# Antibody Fv design against a Rhizobium DUF982 protein

The target is a DUF982 domain-containing protein from an unclassified Rhizobium, possibly just one domain of it: MDKNYWPDPVALKLPELGIRTVENTYDAAAYLMEEWPVDHGEAYDRALRMCLLSIRGKKQPATARRAFIDAANEAHIHIKLAA

The starting Fv, with each chain numbered sequentially: VH: EVQLQESGPSLVKPSQTLSLTCSVTGDSETLDFWSWIRKFPGNKLEYMGYILSDIETVYHPSLKSRISITRDTSKNQYYLQLNSVTTEDTATYYCASATGEVWGAGTTVTVSS VL: DIVLTQSPATLSVTPGDSVSLSCRASQSVEDDLHWYQQKSHESPRLLIKYASQRDSGIPSRFSGSGSGTDFTLSINSVETEDFGMYFCQQDFSSNQTFGGGTKLEIK

Computed backbone of the complex, before any changes:
Amino acid sequence: MDKNYWPDPVALKLPELGIRTVENTYDAAAYLMEEWPVDHGEAYDRALRMCLLSIRGKKQPATARRAFIDAANEAHIHIKLAA
Amino acid sequence: EVQLQESGPSLVKPSQTLSLTCSVTGDSETLDFWSWIRKFPGNKLEYMGYILSDIETVYHPSLKSRISITRDTSKNQYYLQLNSVTTEDTATYYCASATGEVWGAGTTVTVSS
Amino acid sequence: DIVLTQSPATLSVTPGDSVSLSCRASQSVEDDLHWYQQKSHESPRLLIKYASQRDSGIPSRFSGSGSGTDFTLSINSVETEDFGMYFCQQDFSSNQTFGGGTKLEIK
């Protein structure tokens, strides 16, 4: 879980899945691709791009985490930040 | 090392469709995130859009109604299709890696009757 | 669209001069601002990524600074091979944009 790990996880309340904790960029990308509950806006597009670039070592995990939080906010998904 | 090469017609008539191919060679097994950029006369660059594997394609809003970016993974090729061209589409067209480290040499396309 | 405004449009300098090129974004792009060089008849070349990080193989005379909306590319002691166009580019938004460019030319 080295370069894709998020020391500060993000908890989401997803409409059909309930509460999920996201601890790494790979899981964040999977939620964006497979379980996103609304139409995709600009923050979604950025989050998916940043997550996939981070997985390839081209962006920092922290950048992907911030973008993912922004996408959740755009989608009106309730989130809780561990911090 | 990855190399990119654009190919396609250098002259297209107005109202026709511009079709370009980006061929990817070299050690590119992990690269699946490609973009098309064009440079107009007068040194203005426009980011046209990108394709992320089979997952996502994003286009510049002004081109959205007439652009298509697609791929053929078996050939390591990426395609740009721009419909209903006008003389304002005259430009040098580049394919590039999404992070901008690798660019093709570019291909100049003139739209003229 | 996030508009990137580069200034000046043209810089005329003598080799050995040090220069700064400005890029201003219409809204914050955090550090997702990148600088490219393009010489005549060549493809763009990435110089600086994430506002301040030199790409591999880029000479140390190139440096970048800034965050948010105000960014600067600095060239310490311009060399003859440095003349050409310089563009900033943001990929904060999926609708990525380039600045209008600064031409660096020999005085």

Every structure and effect described here was computed by a structure prediction model, and none was measured.

## CDR-L3 and CDR-H1 around target Arg49

The first variant, light Q96K, replaced a glutamine that only grazed target Arg49. Predicted binding was weaker than for the starting design, which remained the reference. The model could not place the complex reliably, perhaps because the lysine put a positive charge beside the arginine.

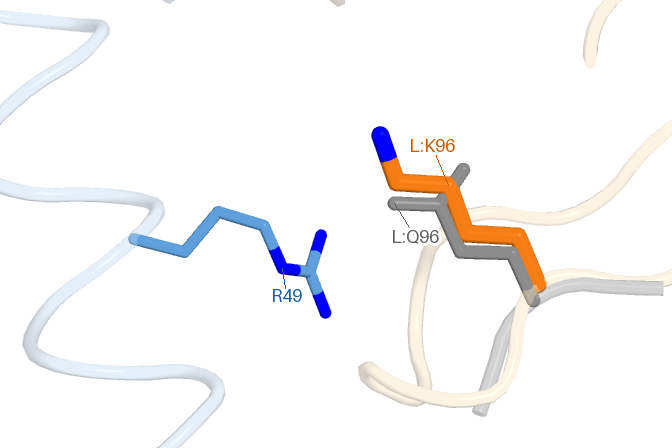
Light Q96K near target Arg49, with the old side chain gray, the new one orange and target residues blue. Each close-up shows one of several predicted models, with close polar atoms joined by dashes; only those that persist from model to model count as bonds in the text.

Light D91S changed an aspartate whose backbone hydrogen-bonded to target Arg49. Predicted binding was essentially unchanged, and the edit was not kept. Serine made the same backbone bond, suggesting that the carboxylate was dispensable. Elsewhere, light Ser94 gained a hydrogen bond to target Glu42, while light Tyr50 lost its bond to the target Lys58 backbone.

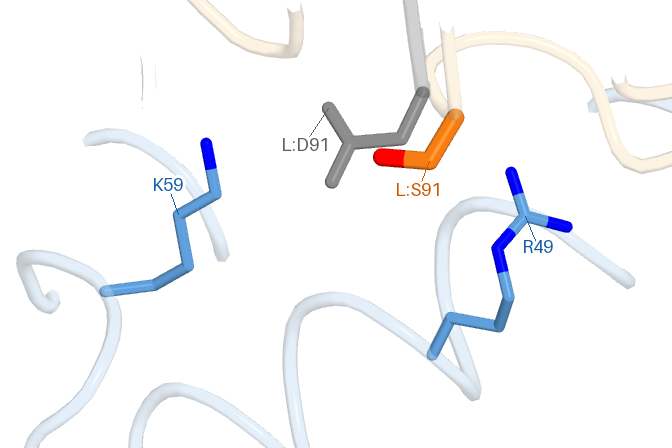
Light D91S with target Arg49 and Lys59.

Heavy F33Y added a hydroxyl to a ring that rested against target Arg49 and Leu53. This variant was predicted to bind more weakly. No dependable binding geometry emerged, but a hydroxyl may be costly to bury on this partly nonpolar patch.

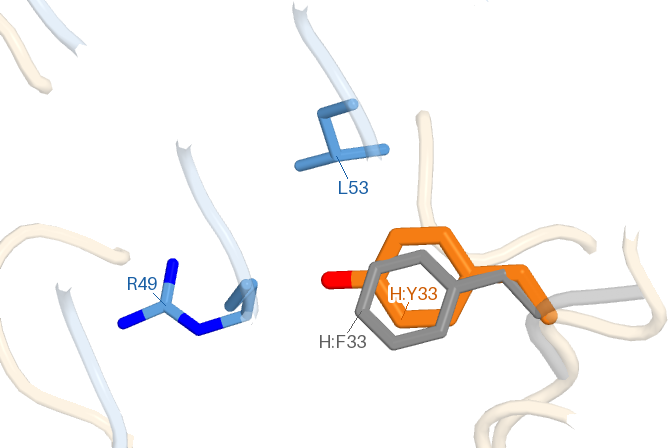
Heavy F33Y laid onto the earlier design's pose, with target Arg49 and Leu53.

Light S93Y replaced a serine that hydrogen-bonded to target Glu42 and, through its backbone, to Arg49. Predicted binding was reduced. The docking became uncertain, possibly because tyrosine was too bulky for this polar spot.

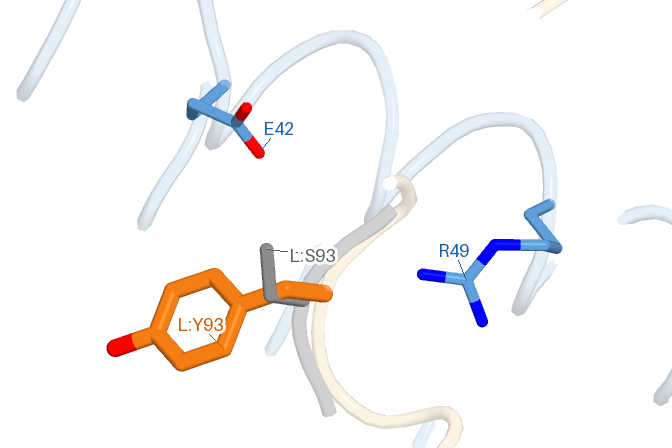
Light S93Y with target Glu42 and Arg49.

Light D91N was paired with light F92T. Asp91 had its backbone bond to target Arg49, while Phe92 lay against target Arg46 and made backbone bonds to both arginines. The pair was expected to be a weaker binder and yielded no trustworthy structure. Since position 91 had tolerated serine, losing the ring was the likelier cause, though neither edit was isolated.

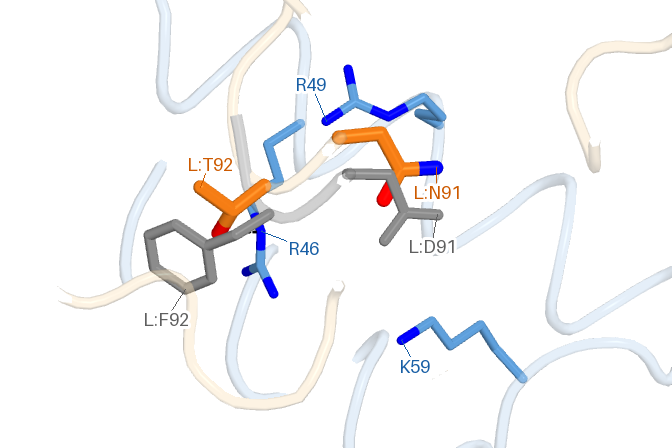
Light F92T and D91N with target Arg46, Arg49 and Lys59.

## The acidic residues of CDR-L1

Light E30L removed a glutamate that formed salt bridges with target Arg46 and Arg66. Predicted binding was weaker. The model no longer settled on a convincing arrangement, plausibly because leucine offered these arginines no countercharge.

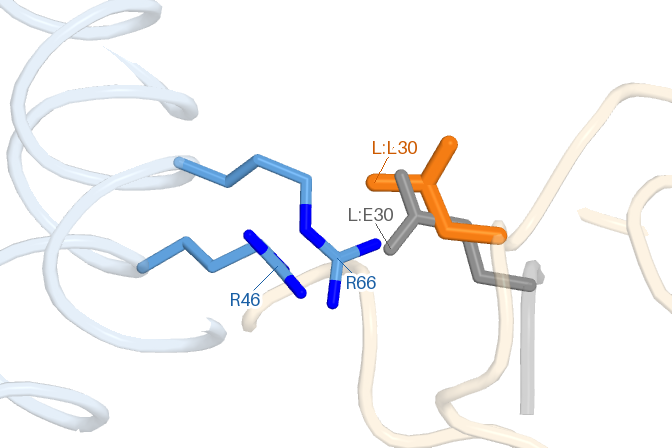
Light E30L with target Arg46 and Arg66.

The next variant combined light D32E and light S93E. Asp32 had bridged target Arg46 and Lys59, and Ser93 had bonded to target Glu42 and Arg49. It was predicted to bind more weakly, with its placement unresolved. The longer acid at 32 may have fitted poorly, or Glu93 may have repelled target Glu42.

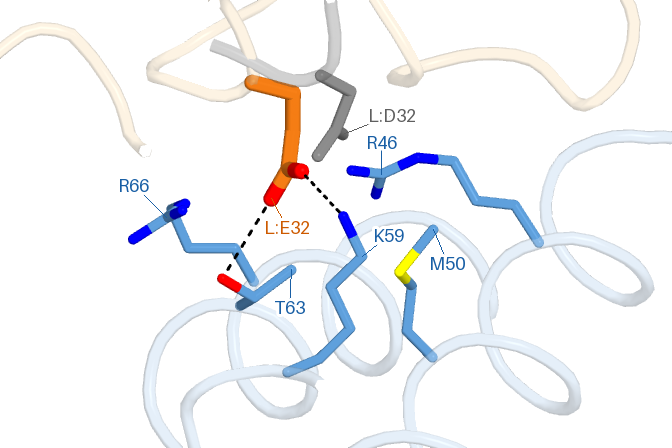
Light D32E with nearby target residues, including Arg46, Lys59 and Arg66.

Light E30L was then joined by light D91Y, altering both the partner of target Arg46 and Arg66 and a backbone contact with Arg49. Predicted binding was reduced, and the modelled complex was unreliable. E30L had done that alone, so little could be inferred about tyrosine at 91.

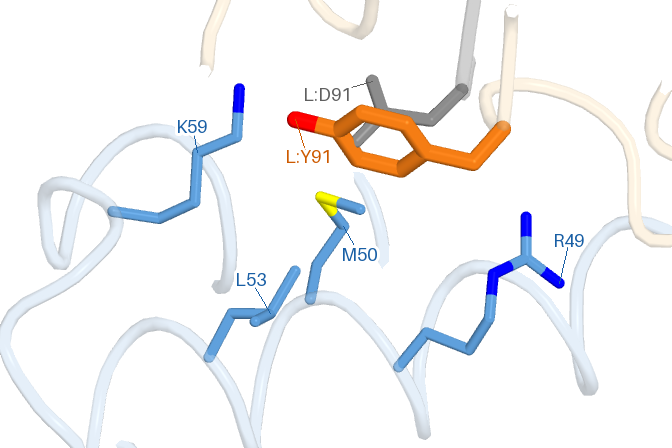
Light D91Y with target Arg49, Met50, Leu53 and Lys59.

## CDR-H2 and CDR-H3 along the target helix

Heavy E56R and heavy T99P came together. Glu56 had leaned on target Leu48 with its charge close to target Asp45, and Thr99 had only brushed target Leu53. Predicted binding was improved, and this variant became the reference.

Heavy Arg56 formed a salt bridge with Asp45, while Pro99 made only marginal contact with target Leu53 and Lys58. Light Ser94 gained a hydrogen bond to target Glu42, but light Tyr50 and Ser93 lost their bonds to target Lys58 and Arg49, respectively. Turning repulsion into attraction was the most natural explanation, although the proline might also have contributed by stiffening its loop.

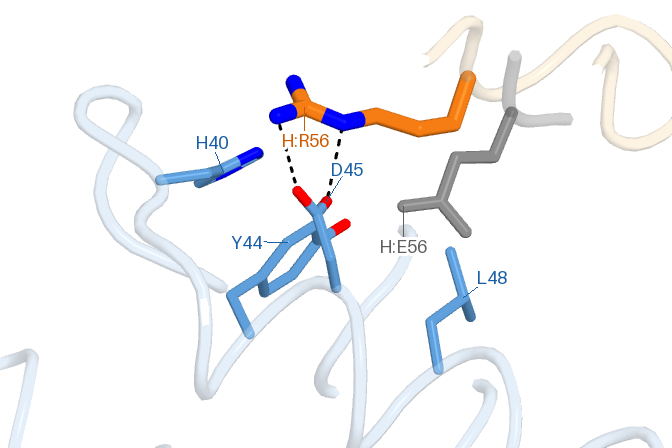
Heavy E56R with target His40, Tyr44, Asp45 and Leu48.

Heavy A98M lengthened a residue that scarcely reached target Leu53 and Arg56. The variant was predicted to bind much more tightly and became the new reference, carrying E56R and T99P with it.

Met98 packed against target Arg49, probably filling space that alanine had left empty. An arginine's stem is hydrocarbon, so a flexible nonpolar chain can suit it well. The heavy Thr30 backbone also gained a bond to target Arg56, heavy Arg56 settled against target Leu48, and light Tyr50 against target Lys58. Light Asp91 lost its backbone bond to Arg49.

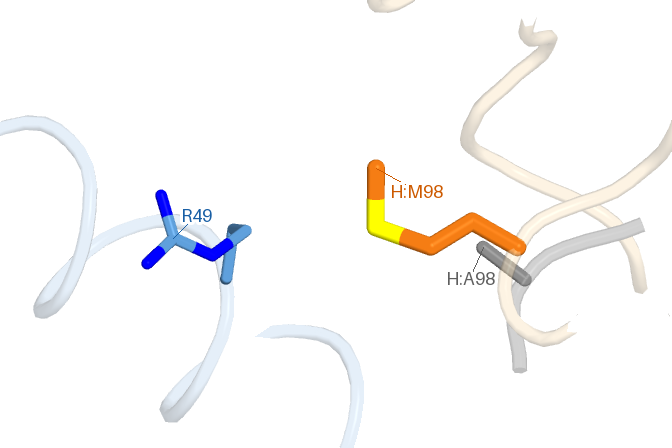
Heavy A98M with target Arg49.

## Contacts around the target's arginines

Heavy T30W was combined with light F92D. Thr30 had its backbone bond to target Arg56, and Phe92 still packed against target Arg46 and made backbone bonds to Arg46 and Arg49. Predicted binding was weaker than for the reference.

Asp92 kept the backbone bonds and exchanged ring packing for a salt bridge with Arg46. Trp30 hardly contacted target Arg56, and neighbouring heavy Glu29 lost its bond there too. Heavy Phe33 shifted from target Arg49 toward Leu53 and Arg56. Either edit could have been responsible, but the new salt bridge did not appear to cover the losses.

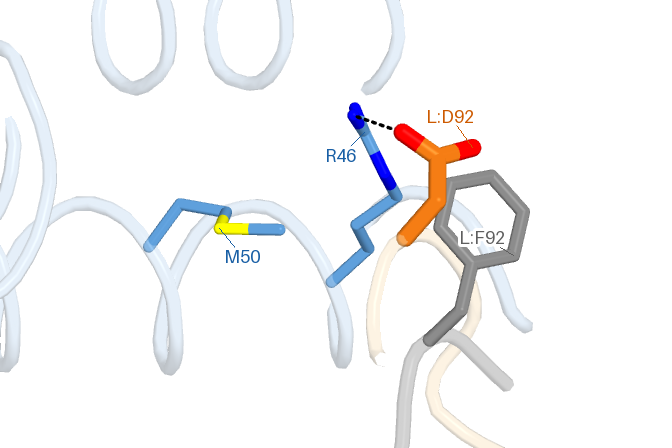
Light F92D with target Arg46 and Met50.

Light E30Y replaced the glutamate that, in this reference, paired with target Arg46. The result was expected to be a weaker binder. Tyrosine found no lasting contact with the target, which, together with the leucine result, suggested that this position needed its negative charge.

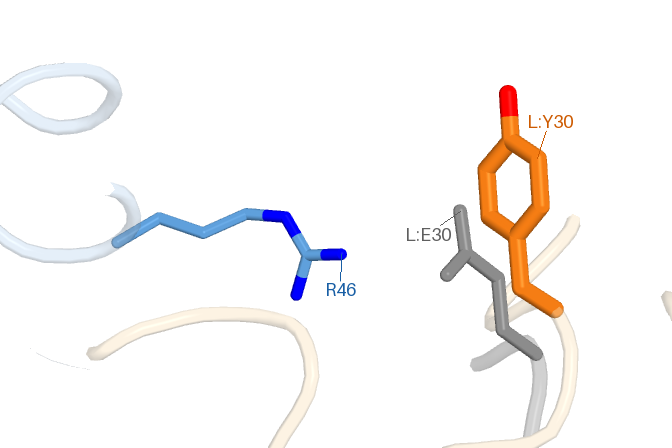
Light E30Y with target Arg46.

Light S93N altered a serine that now lay only loosely against target Glu42 and Arg49. Predicted binding stayed about level, so the reference stood. Asparagine packed against Glu42, while heavy Arg56 lost contact with target Leu48. A small neutral polar residue seemed acceptable where tyrosine had not been.

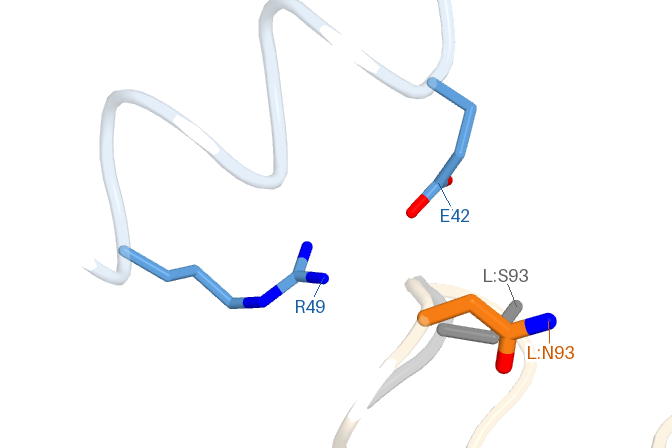
Light S93N with target Glu42 and Arg49.

## CDR-H2 at the nonpolar patch

Heavy I55R replaced an isoleucine resting on target Met33. Predicted binding was about the same, and the edit was not adopted. Arg55 made no persistent contact, but heavy Arg56 left target Asp45 to pack against Met33 and bond to its backbone. This and other shifts may have offset the losses, suggesting that neither Ile55 nor the Asp45 salt bridge was indispensable.

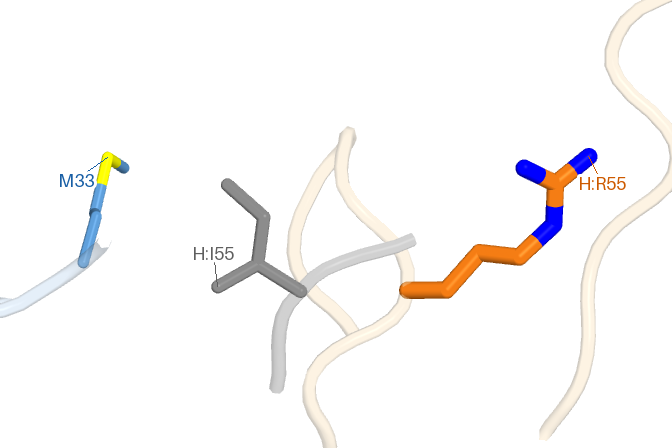
Heavy I55R with target Met33.

Heavy L52W enlarged a leucine nestled against target Leu48 and Leu52. This variant was predicted to bind far more weakly. Tryptophan touched both leucines and reached target Met33, but heavy Ile55 lost its own contact there. Hydrogen bonds from heavy Tyr50 to target Arg49 and from heavy Thr30 to target Arg56 also disappeared, although light Asp91 regained its bond to Arg49. The large ring probably forced its neighbours out of position.

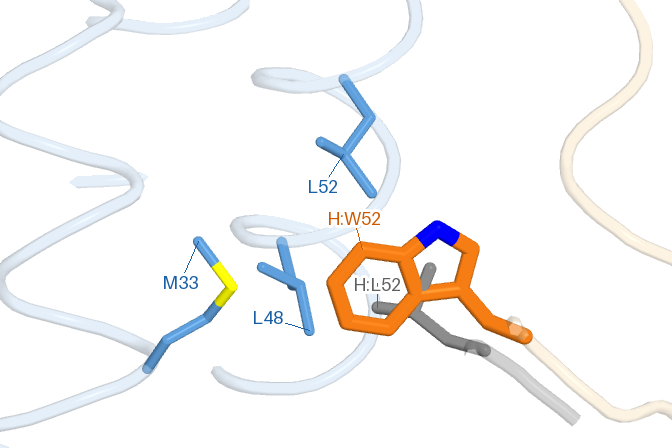
Heavy L52W with target Met33, Leu48 and Leu52.

## CDR-L3 beside target Glu42

Light D91N was paired with light S94G. Asp91 was by now only a fringe contact for target Arg49, whereas Ser94 bonded to target Glu42 and Arg49 through its hydroxyl and to Glu42 through its backbone. Predicted binding was reduced.

Asn91 remained peripheral, Gly94 kept only the backbone bond, and heavy Arg56 slipped off target Leu48. The missing hydroxyl was the likely cause, but both variants containing D91N had weaker predicted binding, so that edit could not be excluded.

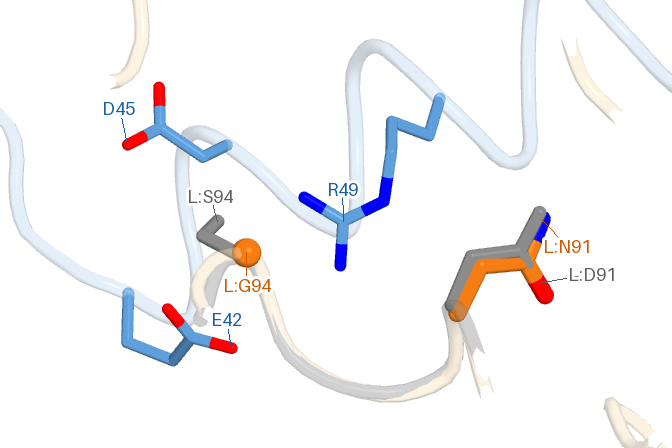
Light S94G and D91N with target Glu42, Asp45 and Arg49.

## What the predictions favored

The best design carried heavy E56R, A98M and T99P, with the light chain unchanged. Its predicted binding was far stronger than the starting design's, though the modelled interface was only moderately confident.

Its sequence was: VH: EVQLQESGPSLVKPSQTLSLTCSVTGDSETLDFWSWIRKFPGNKLEYMGYILSDIRTVYHPSLKSRISITRDTSKNQYYLQLNSVTTEDTATYYCASMPGEVWGAGTTVTVSS VL: DIVLTQSPATLSVTPGDSVSLSCRASQSVEDDLHWYQQKSHESPRLLIKYASQRDSGIPSRFSGSGSGTDFTLSINSVETEDFGMYFCQQDFSSNQTFGGGTKLEIK

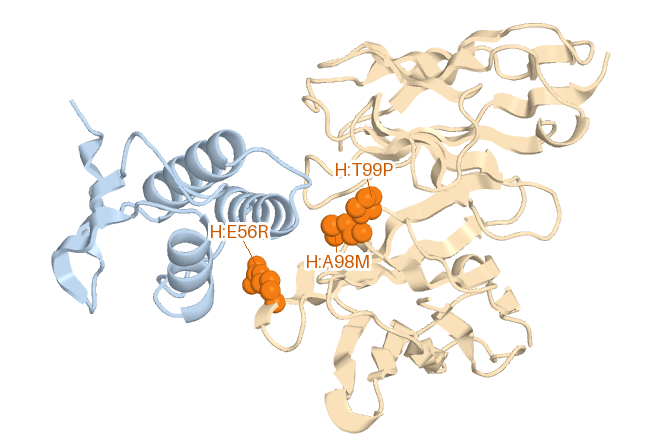
The final complex, with the target pale blue, the binder pale orange and side chains that differ from the start as orange spheres.

The predictions favored enclosing target Arg49 with heavy Phe33, Tyr50 and Met98, with hydrogen bonds from Tyr50, light Ser94 and the light Phe92 backbone. Ser94 also held target Glu42. Methionine at heavy 98 gave the clearest gain from a single edit.

Acidic side chains suited the surrounding basic residues: light Glu30, Asp31 and Asp32 at target Arg46 and Lys59, heavy Asp32 at target Arg56, and heavy Glu101 at target Lys58. Of these, only Glu30 was edited alone. Near target Asp45, arginine at heavy 56 was preferred to glutamate, at least alongside Pro99. Target Leu48 and Leu52 were better matched by leucine than by tryptophan at heavy 52.

The models argued against bulky rings at heavy 52 or light 93, a hydroxyl on heavy Phe33, lysine at light 96, and removing the acid at light 30.